User: The target is a thioesterase domain-containing protein from Hydrogenophaga sp. Root209: MLEELGVELVQWRAGYCEMALPLAPRHLNRRGRVQGGVAATLLDAACGYAGLLSAADGVAADAATITLSVSYLRKLDQGRLRVIGRVTGEGRSIYFSSGELFAPDGSLAATAIGSFKKSTTTRAGETPC
The starting minibinder is: SDDDPNVVFRQSHRLKSKRTGREKEVTIVEDKNGNVTVSQLDLDDPSRPGEPIKATRAQAVAIVRLLMRLYQQ

Computed backbone of the complex, before any changes:
Amino acid sequence: MLEELGVELVQWRAGYCEMALPLAPRHLNRRGRVQGGVAATLLDAACGYAGLLSAADGVAADAATITLSVSYLRKLDQGRLRVIGRVTGEGRSIYFSSGELFAPDGSLAATAIGSFKKSTTTRAGETPC
Amino acid sequence: SDDDPNVVFRQSHRLKSKRTGREKEVTIVEDKNGNVTVSQLDLDDPSRPGEPIKATRAQAVAIVRLLMRLYQQ
């Protein structure tokens, strides 16, 4: 669960979400490497949240992940990770995002592509300005 | 009180992590032109404030809600 990881929100705007994770021992496997599930959770969160804000002041309540494909490029073991999610395409209720997970030295450690379905966002203010 | 003449609204919230006990101050500021920002200050390391997040009012509410979830208020 994202709350239990200790994730920090760095930036969030229409089509973009950036988060960080200061690594702690609980994020590591027995070999001292970041667990693949931690990396996938970061990518899923950044990609999903990236689509919840719209340029026209809209805010979706939540999104459900339909697909997430993660490619692990290098091992991670220490420092502060950065993850960026960006919307790459939108349909009616489904949007697509790409994700990048960076090692503390700025190198690319993992990538993702995914698709997401927005929750109903139209309660009050459904016609944004 | 902040003496910046361009600020027309300022509100702060303190969030505390139940897991670690660390505290964060989240501040919403609106200026005369309607620009809203959300800033974060780690109260256990106040020398390193985060970059302010530009937002609309509705987006600022969403940002604060997400921060509350991340800190498990």
Where do they meet?

Expert: The binder's helix lies against target Leu2, Leu9, Trp12 and Tyr49, while its strands meet the target strand around Leu9 and Gln11. All structures and effects here come from computational prediction, without experimental confirmation. The best design so far serves as the template for each variant.

User: Binder Gly50 has no steady contact, and Leu66 rests on target Leu9, Trp12 and Tyr49. Is G50Y/L66F predicted to bind less well than the template?

Expert: No, comparable binding is predicted, so the template stays. Tyr50 hydrogen-bonds to target Glu8, and Phe66 additionally reaches target Leu2 and Met19. Lost contacts, including binder Arg69's hydrogen bond to target Tyr49, may offset this.

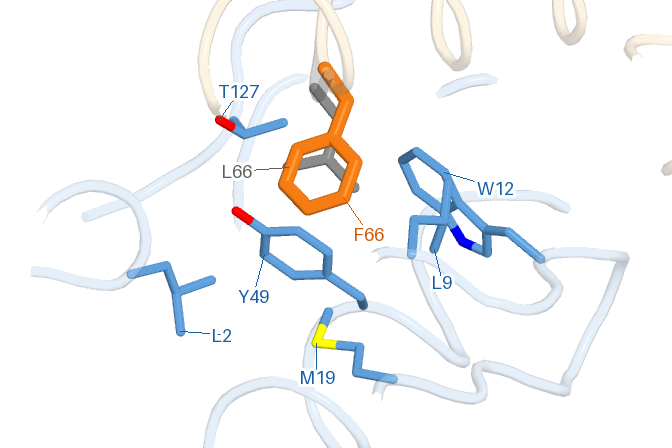
L66F near target Leu9, Trp12 and Tyr49, with the old side chain gray, the new one orange and target residues blue. These views use one predicted model apiece and draw its polar contacts as dashes; a bond that most other predictions lack is treated as absent in the text.

User: Binder Ala62, like Leu66, touches target Trp12. Is A62L/L66I predicted to be stronger or weaker?

Expert: Much weaker, by prediction, with no reliable placement on the target. Extra bulk or altered branching may crowd the helix face.

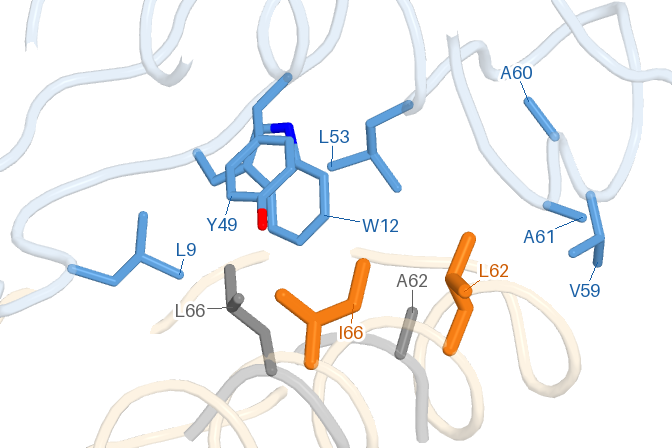
A62L/L66I near target Leu9, Trp12 and Tyr49.

User: Is R48M/L66Q likely to harm predicted binding? Binder Arg48 has no lasting contact, unlike Leu66.

Expert: Yes, severe harm is predicted, and the binding mode becomes uncertain. A polar amide probably suits Leu66's greasy surroundings poorly, though the edits are not separated.

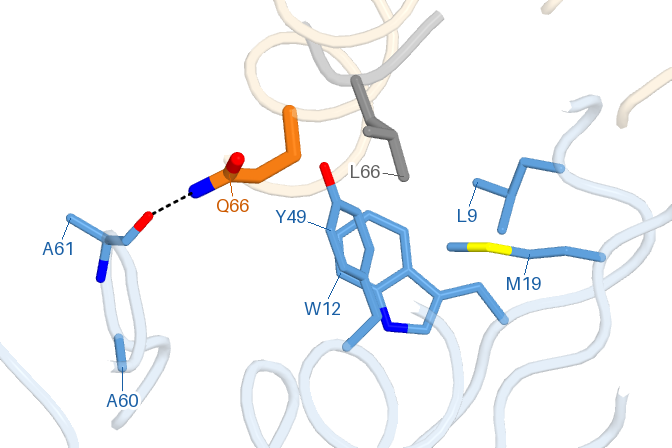
L66Q near target Leu9, Trp12 and Tyr49.

User: Binder Thr56 hydrogen-bonds to target Asp57, and Leu70 touches target Leu2. Is T56N/L70N predicted to be deleterious?

Expert: Yes, strongly, and no dependable complex emerges. Losing leucine's hydrophobic contact is one plausible cause.

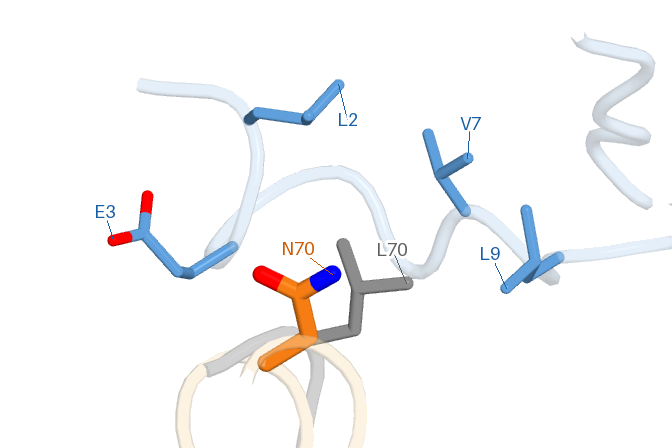
L70N, overlaid on the template's pose, near target Leu2, Val7 and Leu9.

User: Binder Gln59 touches target Leu53 and hydrogen-bonds to target Ser54's backbone. Up, down or flat for Q59Y/L66W, which also replaces the leucine against target Trp12?

Expert: Far down in predicted binding, with no convincing pose. The large rings may not fit.

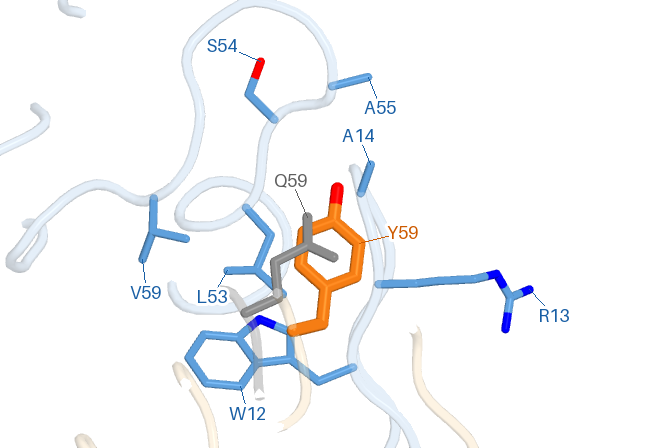
Q59Y near target Trp12, Leu53 and Ser54.

User: Binder Arg19 lies against target Arg26, and Thr56 against target Asp57. Would you expect R19P/T56N to bind less well?

Expert: No, better binding is expected, and this becomes the template. Pro19 nestles against target Glu4 and Gly6, while Asn56 has no steady partner. Relief of repulsion between the arginines may explain the gain. It also casts suspicion on L70N in the earlier pairing with T56N.

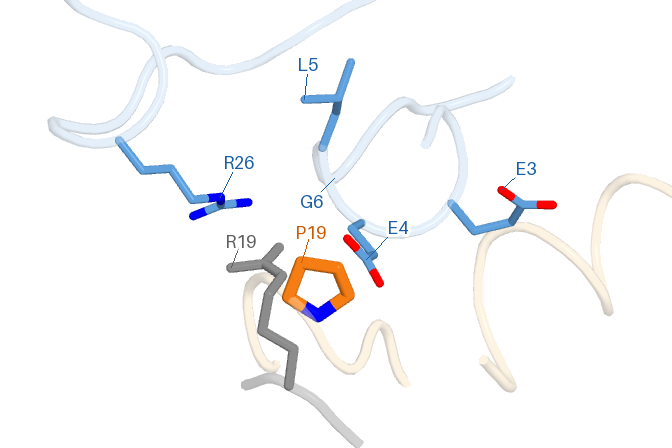
R19P near target Glu4, Gly6 and Arg26.

User: Would P19R/A62M be modelled as stronger or weaker? It replaces that proline and the alanine on target Trp12.

Expert: Much weaker in the prediction. Arg19 again faces target Arg26, while Met62 touches target Trp12, Val59 and Ala61. Renewed repulsion, crowding or both could be responsible.

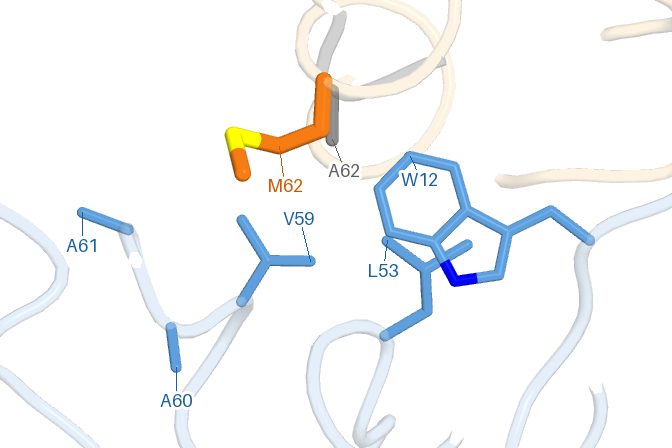
A62M near target Trp12, Val59 and Ala61.

User: Binder Ile53 covers target Leu9 and Gln11, and Ile63 meets target Trp12. Is I53V/I63V likely to hurt?

Expert: Yes, predicted binding falls. Both valines touch target Trp12, but position 53 gives up its former partners. Shorter side chains probably fill this surface less well.

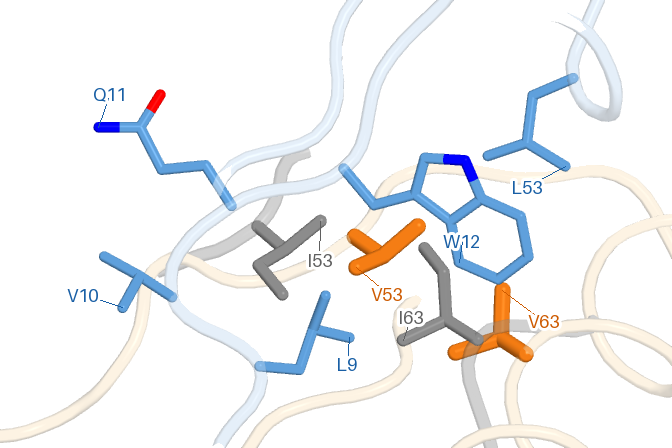
I53V/I63V near target Leu9, Gln11 and Trp12.

User: Binder Gln40 hydrogen-bonds to target Leu9's backbone, and Ala58 grazes target Val59. Is Q40K/A58R deleterious?

Expert: Yes, markedly so by prediction. Lys40 only brushes target Leu9 and Val10, and Arg58 makes little contact. Losing the backbone hydrogen bond may matter.

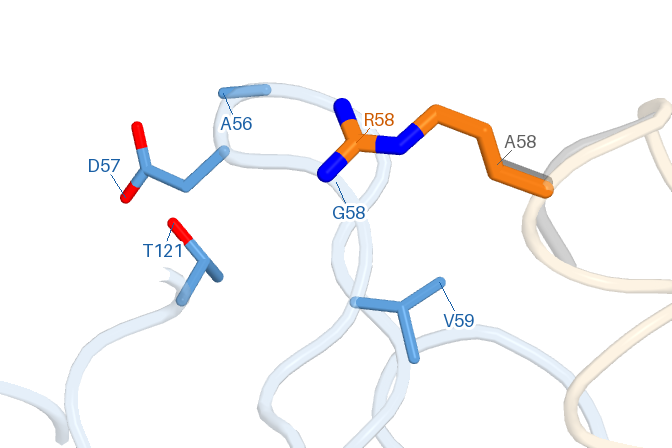
A58R near target Asp57 and Val59.

User: Binder Leu70 touches target Leu2, and Tyr71 skims target Glu8. Up, down or flat for L70F/Y71T?

Expert: Sharply down, the prediction says, with no trustworthy pose. A rigid ring may fit poorly at 70, though losing the tyrosine could contribute.

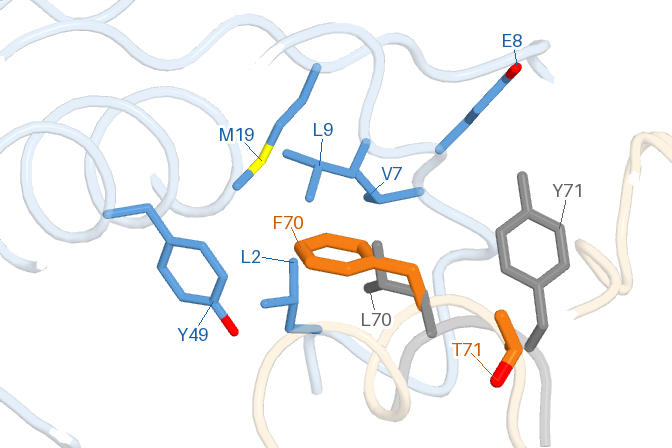
L70F/Y71T near target Leu2, Glu8 and Leu9.

User: Is A58V/Y71F predicted to bind less well than the template? Both original residues lie at the fringe, by target Val59 and Glu8 respectively.

Expert: Yes, weaker binding is predicted. Val58 now packs against target Val59, while Phe71 stays peripheral. Tyrosine's hydroxyl may be useful near target Glu8, but the contacts give no clear explanation.

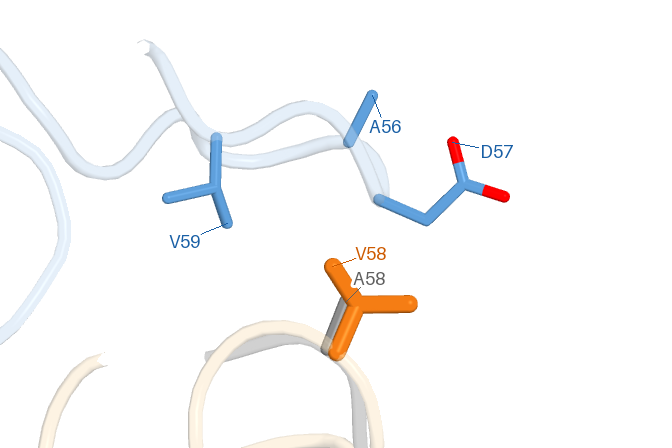
A58V near target Asp57 and Val59.

User: Binder Pro52 makes a backbone hydrogen bond to target Gln11. Is P52S expected to be stronger or weaker?

Expert: Predicted to be far weaker, with uncertain docking. Serine could make the same bond, so proline's rigidity probably holds the loop in position.

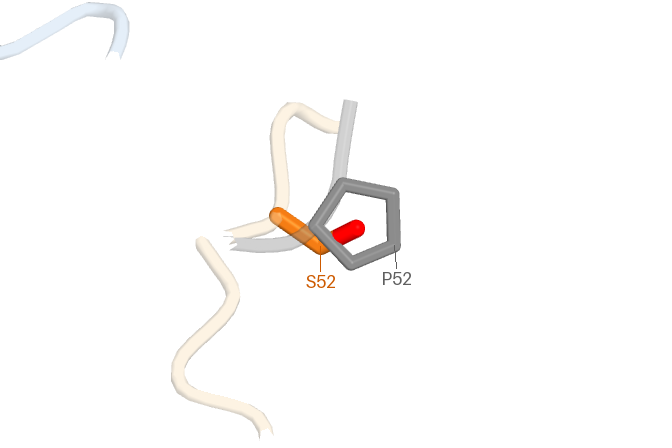
P52S, overlaid on the template's pose, with no target residue close enough to draw.

User: Binder Glu51 lightly contacts target Val10 and Gln11. Is E51P likely to be harmful?

Expert: No, it is predicted to be neutral, and the template stays. Pro51 just grazes target Val10, so this side chain seems to contribute little.

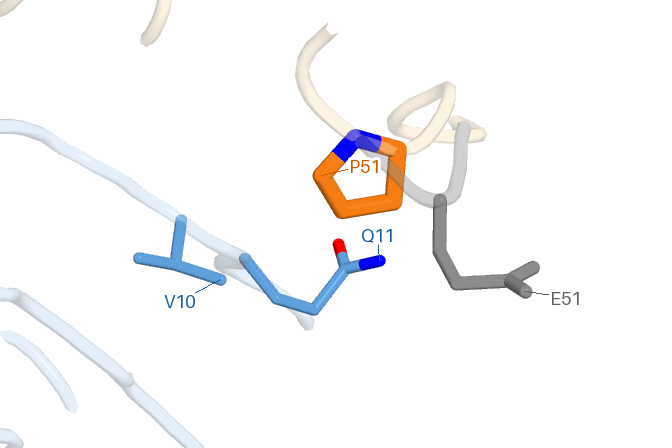
E51P near target Val10 and Gln11.

User: Is G50Y/I53M deleterious? Binder Gly50 has no regular partner, and Ile53 lies on target Leu9 and Gln11.

Expert: No, it is predicted to be advantageous and becomes the template. Tyr50 covers target Val10 and hydrogen-bonds to target Glu8 and Arg80. Met53 keeps isoleucine's contacts and adds target Trp12. Broader coverage of the strand probably helps, though neither edit alone can be credited.

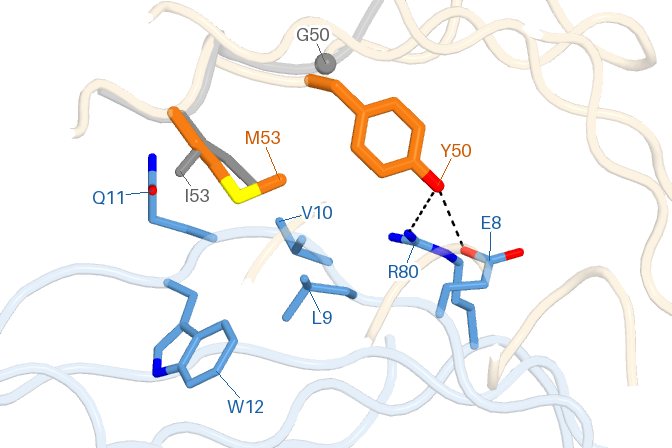
G50Y/I53M near target Glu8, Val10, Trp12 and Arg80.

User: Binder Ala58 is marginal, while Gln59 touches target Leu53 and Val59. Up, down or flat for A58F/Q59V?

Expert: Down, as modelled. Phe58 finds little to touch, and the binder's new valine keeps only target Leu53. Glutamine's reach and polar tip may suit this edge better.

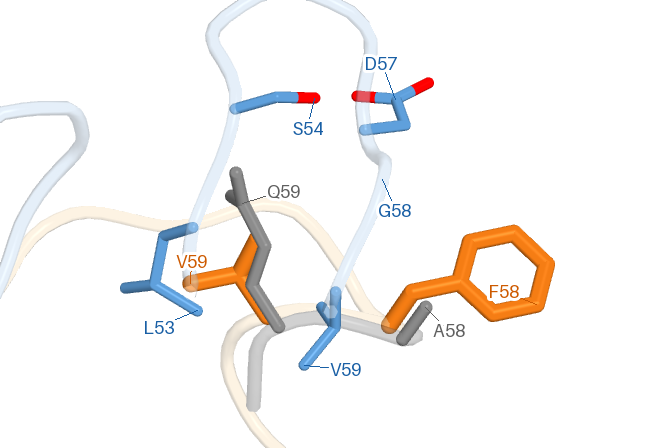
A58F/Q59V near target Leu53, Asp57 and Val59.

User: Binder Met53 and Leu66 both contact target Leu9 and Trp12. Would you expect M53W/L66F to bind less well?

Expert: Yes, much weaker binding is predicted. Yet Trp53 adds hydrogen bonds to target Gln11 and Trp12's backbone, and Phe66 reaches target Leu2 and Met19. These contacts do not explain the loss; the rings together may strain the fit.

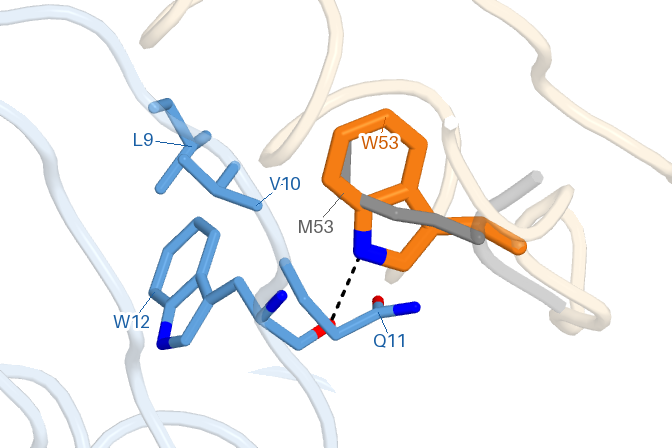
M53W near target Leu9, Gln11 and Trp12.

User: Binder Leu70 now rests on target Leu2 and Leu9. Is L70S computed to be stronger or weaker?

Expert: Far weaker, by prediction. Ser70 merely skims target Glu3 and Val7, presumably leaving the hydrophobic patch uncovered.

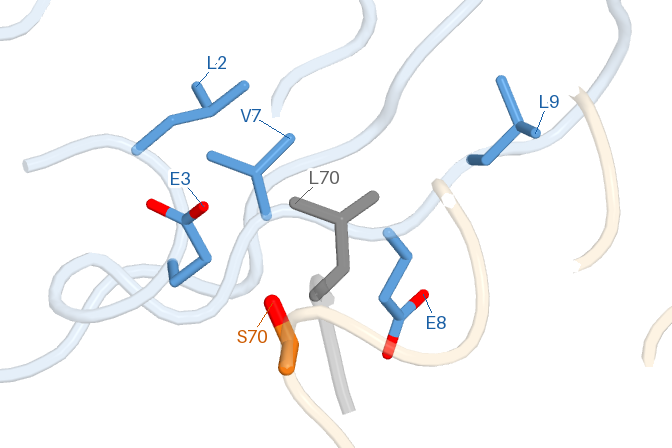
L70S near target Leu2, Val7 and Leu9.

User: Binder Leu67 sits against target Leu9. Is L67I likely to be harmful?

Expert: No, it is predicted to be beneficial and becomes the template. Ile67 keeps that contact, while binder Leu70 gains target Val7 and binder Lys24 forms a salt bridge with target Glu8. Tyr50 loses its bond to that glutamate. The altered branching may let the binder settle more snugly.

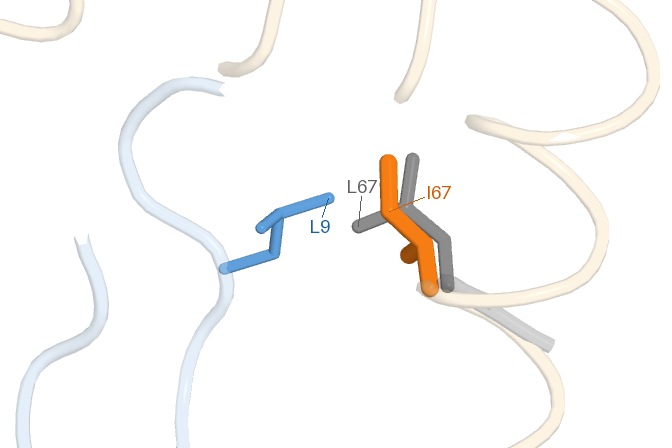
L67I beside target Leu9.

User: Is L70Y deleterious, given that binder Leu70 touches target Leu2, Val7 and Leu9?

Expert: Yes, a large loss is predicted. Tyr70 meets target Leu2, Glu3 and Val7 but loses Leu9, and binder Lys24's salt bridge disappears. Together with the serine result, this suggests the spot needs both leucine's size and its hydrophobicity.

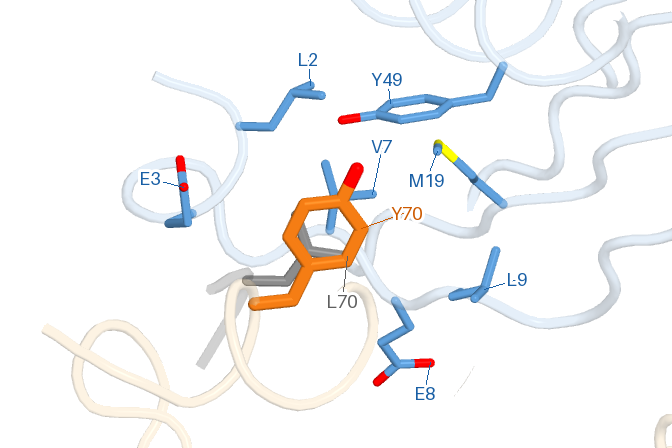
L70Y near target Leu2, Glu3, Val7 and Leu9.

User: Which design is best overall?

Expert: The one carrying R19P/G50Y/I53M/T56N/L67I, predicted to bind far better than the start, with a confidently modelled interface: SDDDPNVVFRQSHRLKSKPTGREKEVTIVEDKNGNVTVSQLDLDDPSRPYEPMKANRAQAVAIVRLIMRLYQQ

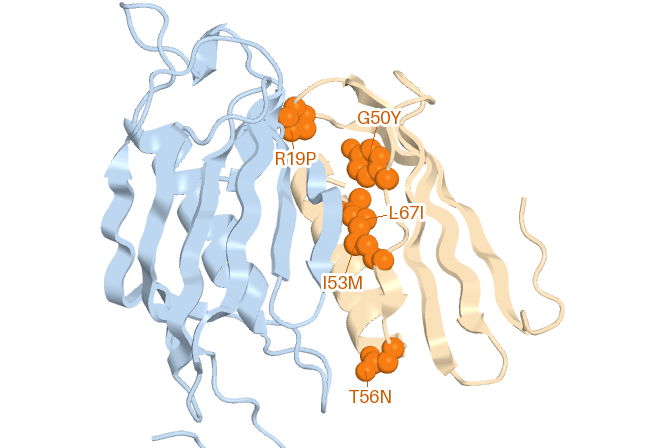
The final complex, with the target pale blue, the binder pale orange and changed side chains as orange spheres.

User: What does this target want from a binder?

Expert: The predictions favor a closely fitted hydrophobic face over target Leu2, Val7, Leu9, Trp12 and Tyr49. Binder Ala62, Ile63, Leu66, Ile67 and Leu70 supply it, with Met53 alongside and Pro52 probably bracing the adjacent loop.

Around it, they favor polar partners: binder Gln40 and Gln59 for the target backbone, Tyr50 for target Arg80, Arg69 for target Tyr49, and Arg22, Lys24 and Tyr71 for target Glu8.

They disfavor serine or tyrosine at binder position 70 and loss of Pro52. Less certainly, since those edits come in pairs, they argue against a positive charge facing target Arg26, extra bulk at 62, and tryptophan at 53 or 66. Fit appears to matter more than added contacts.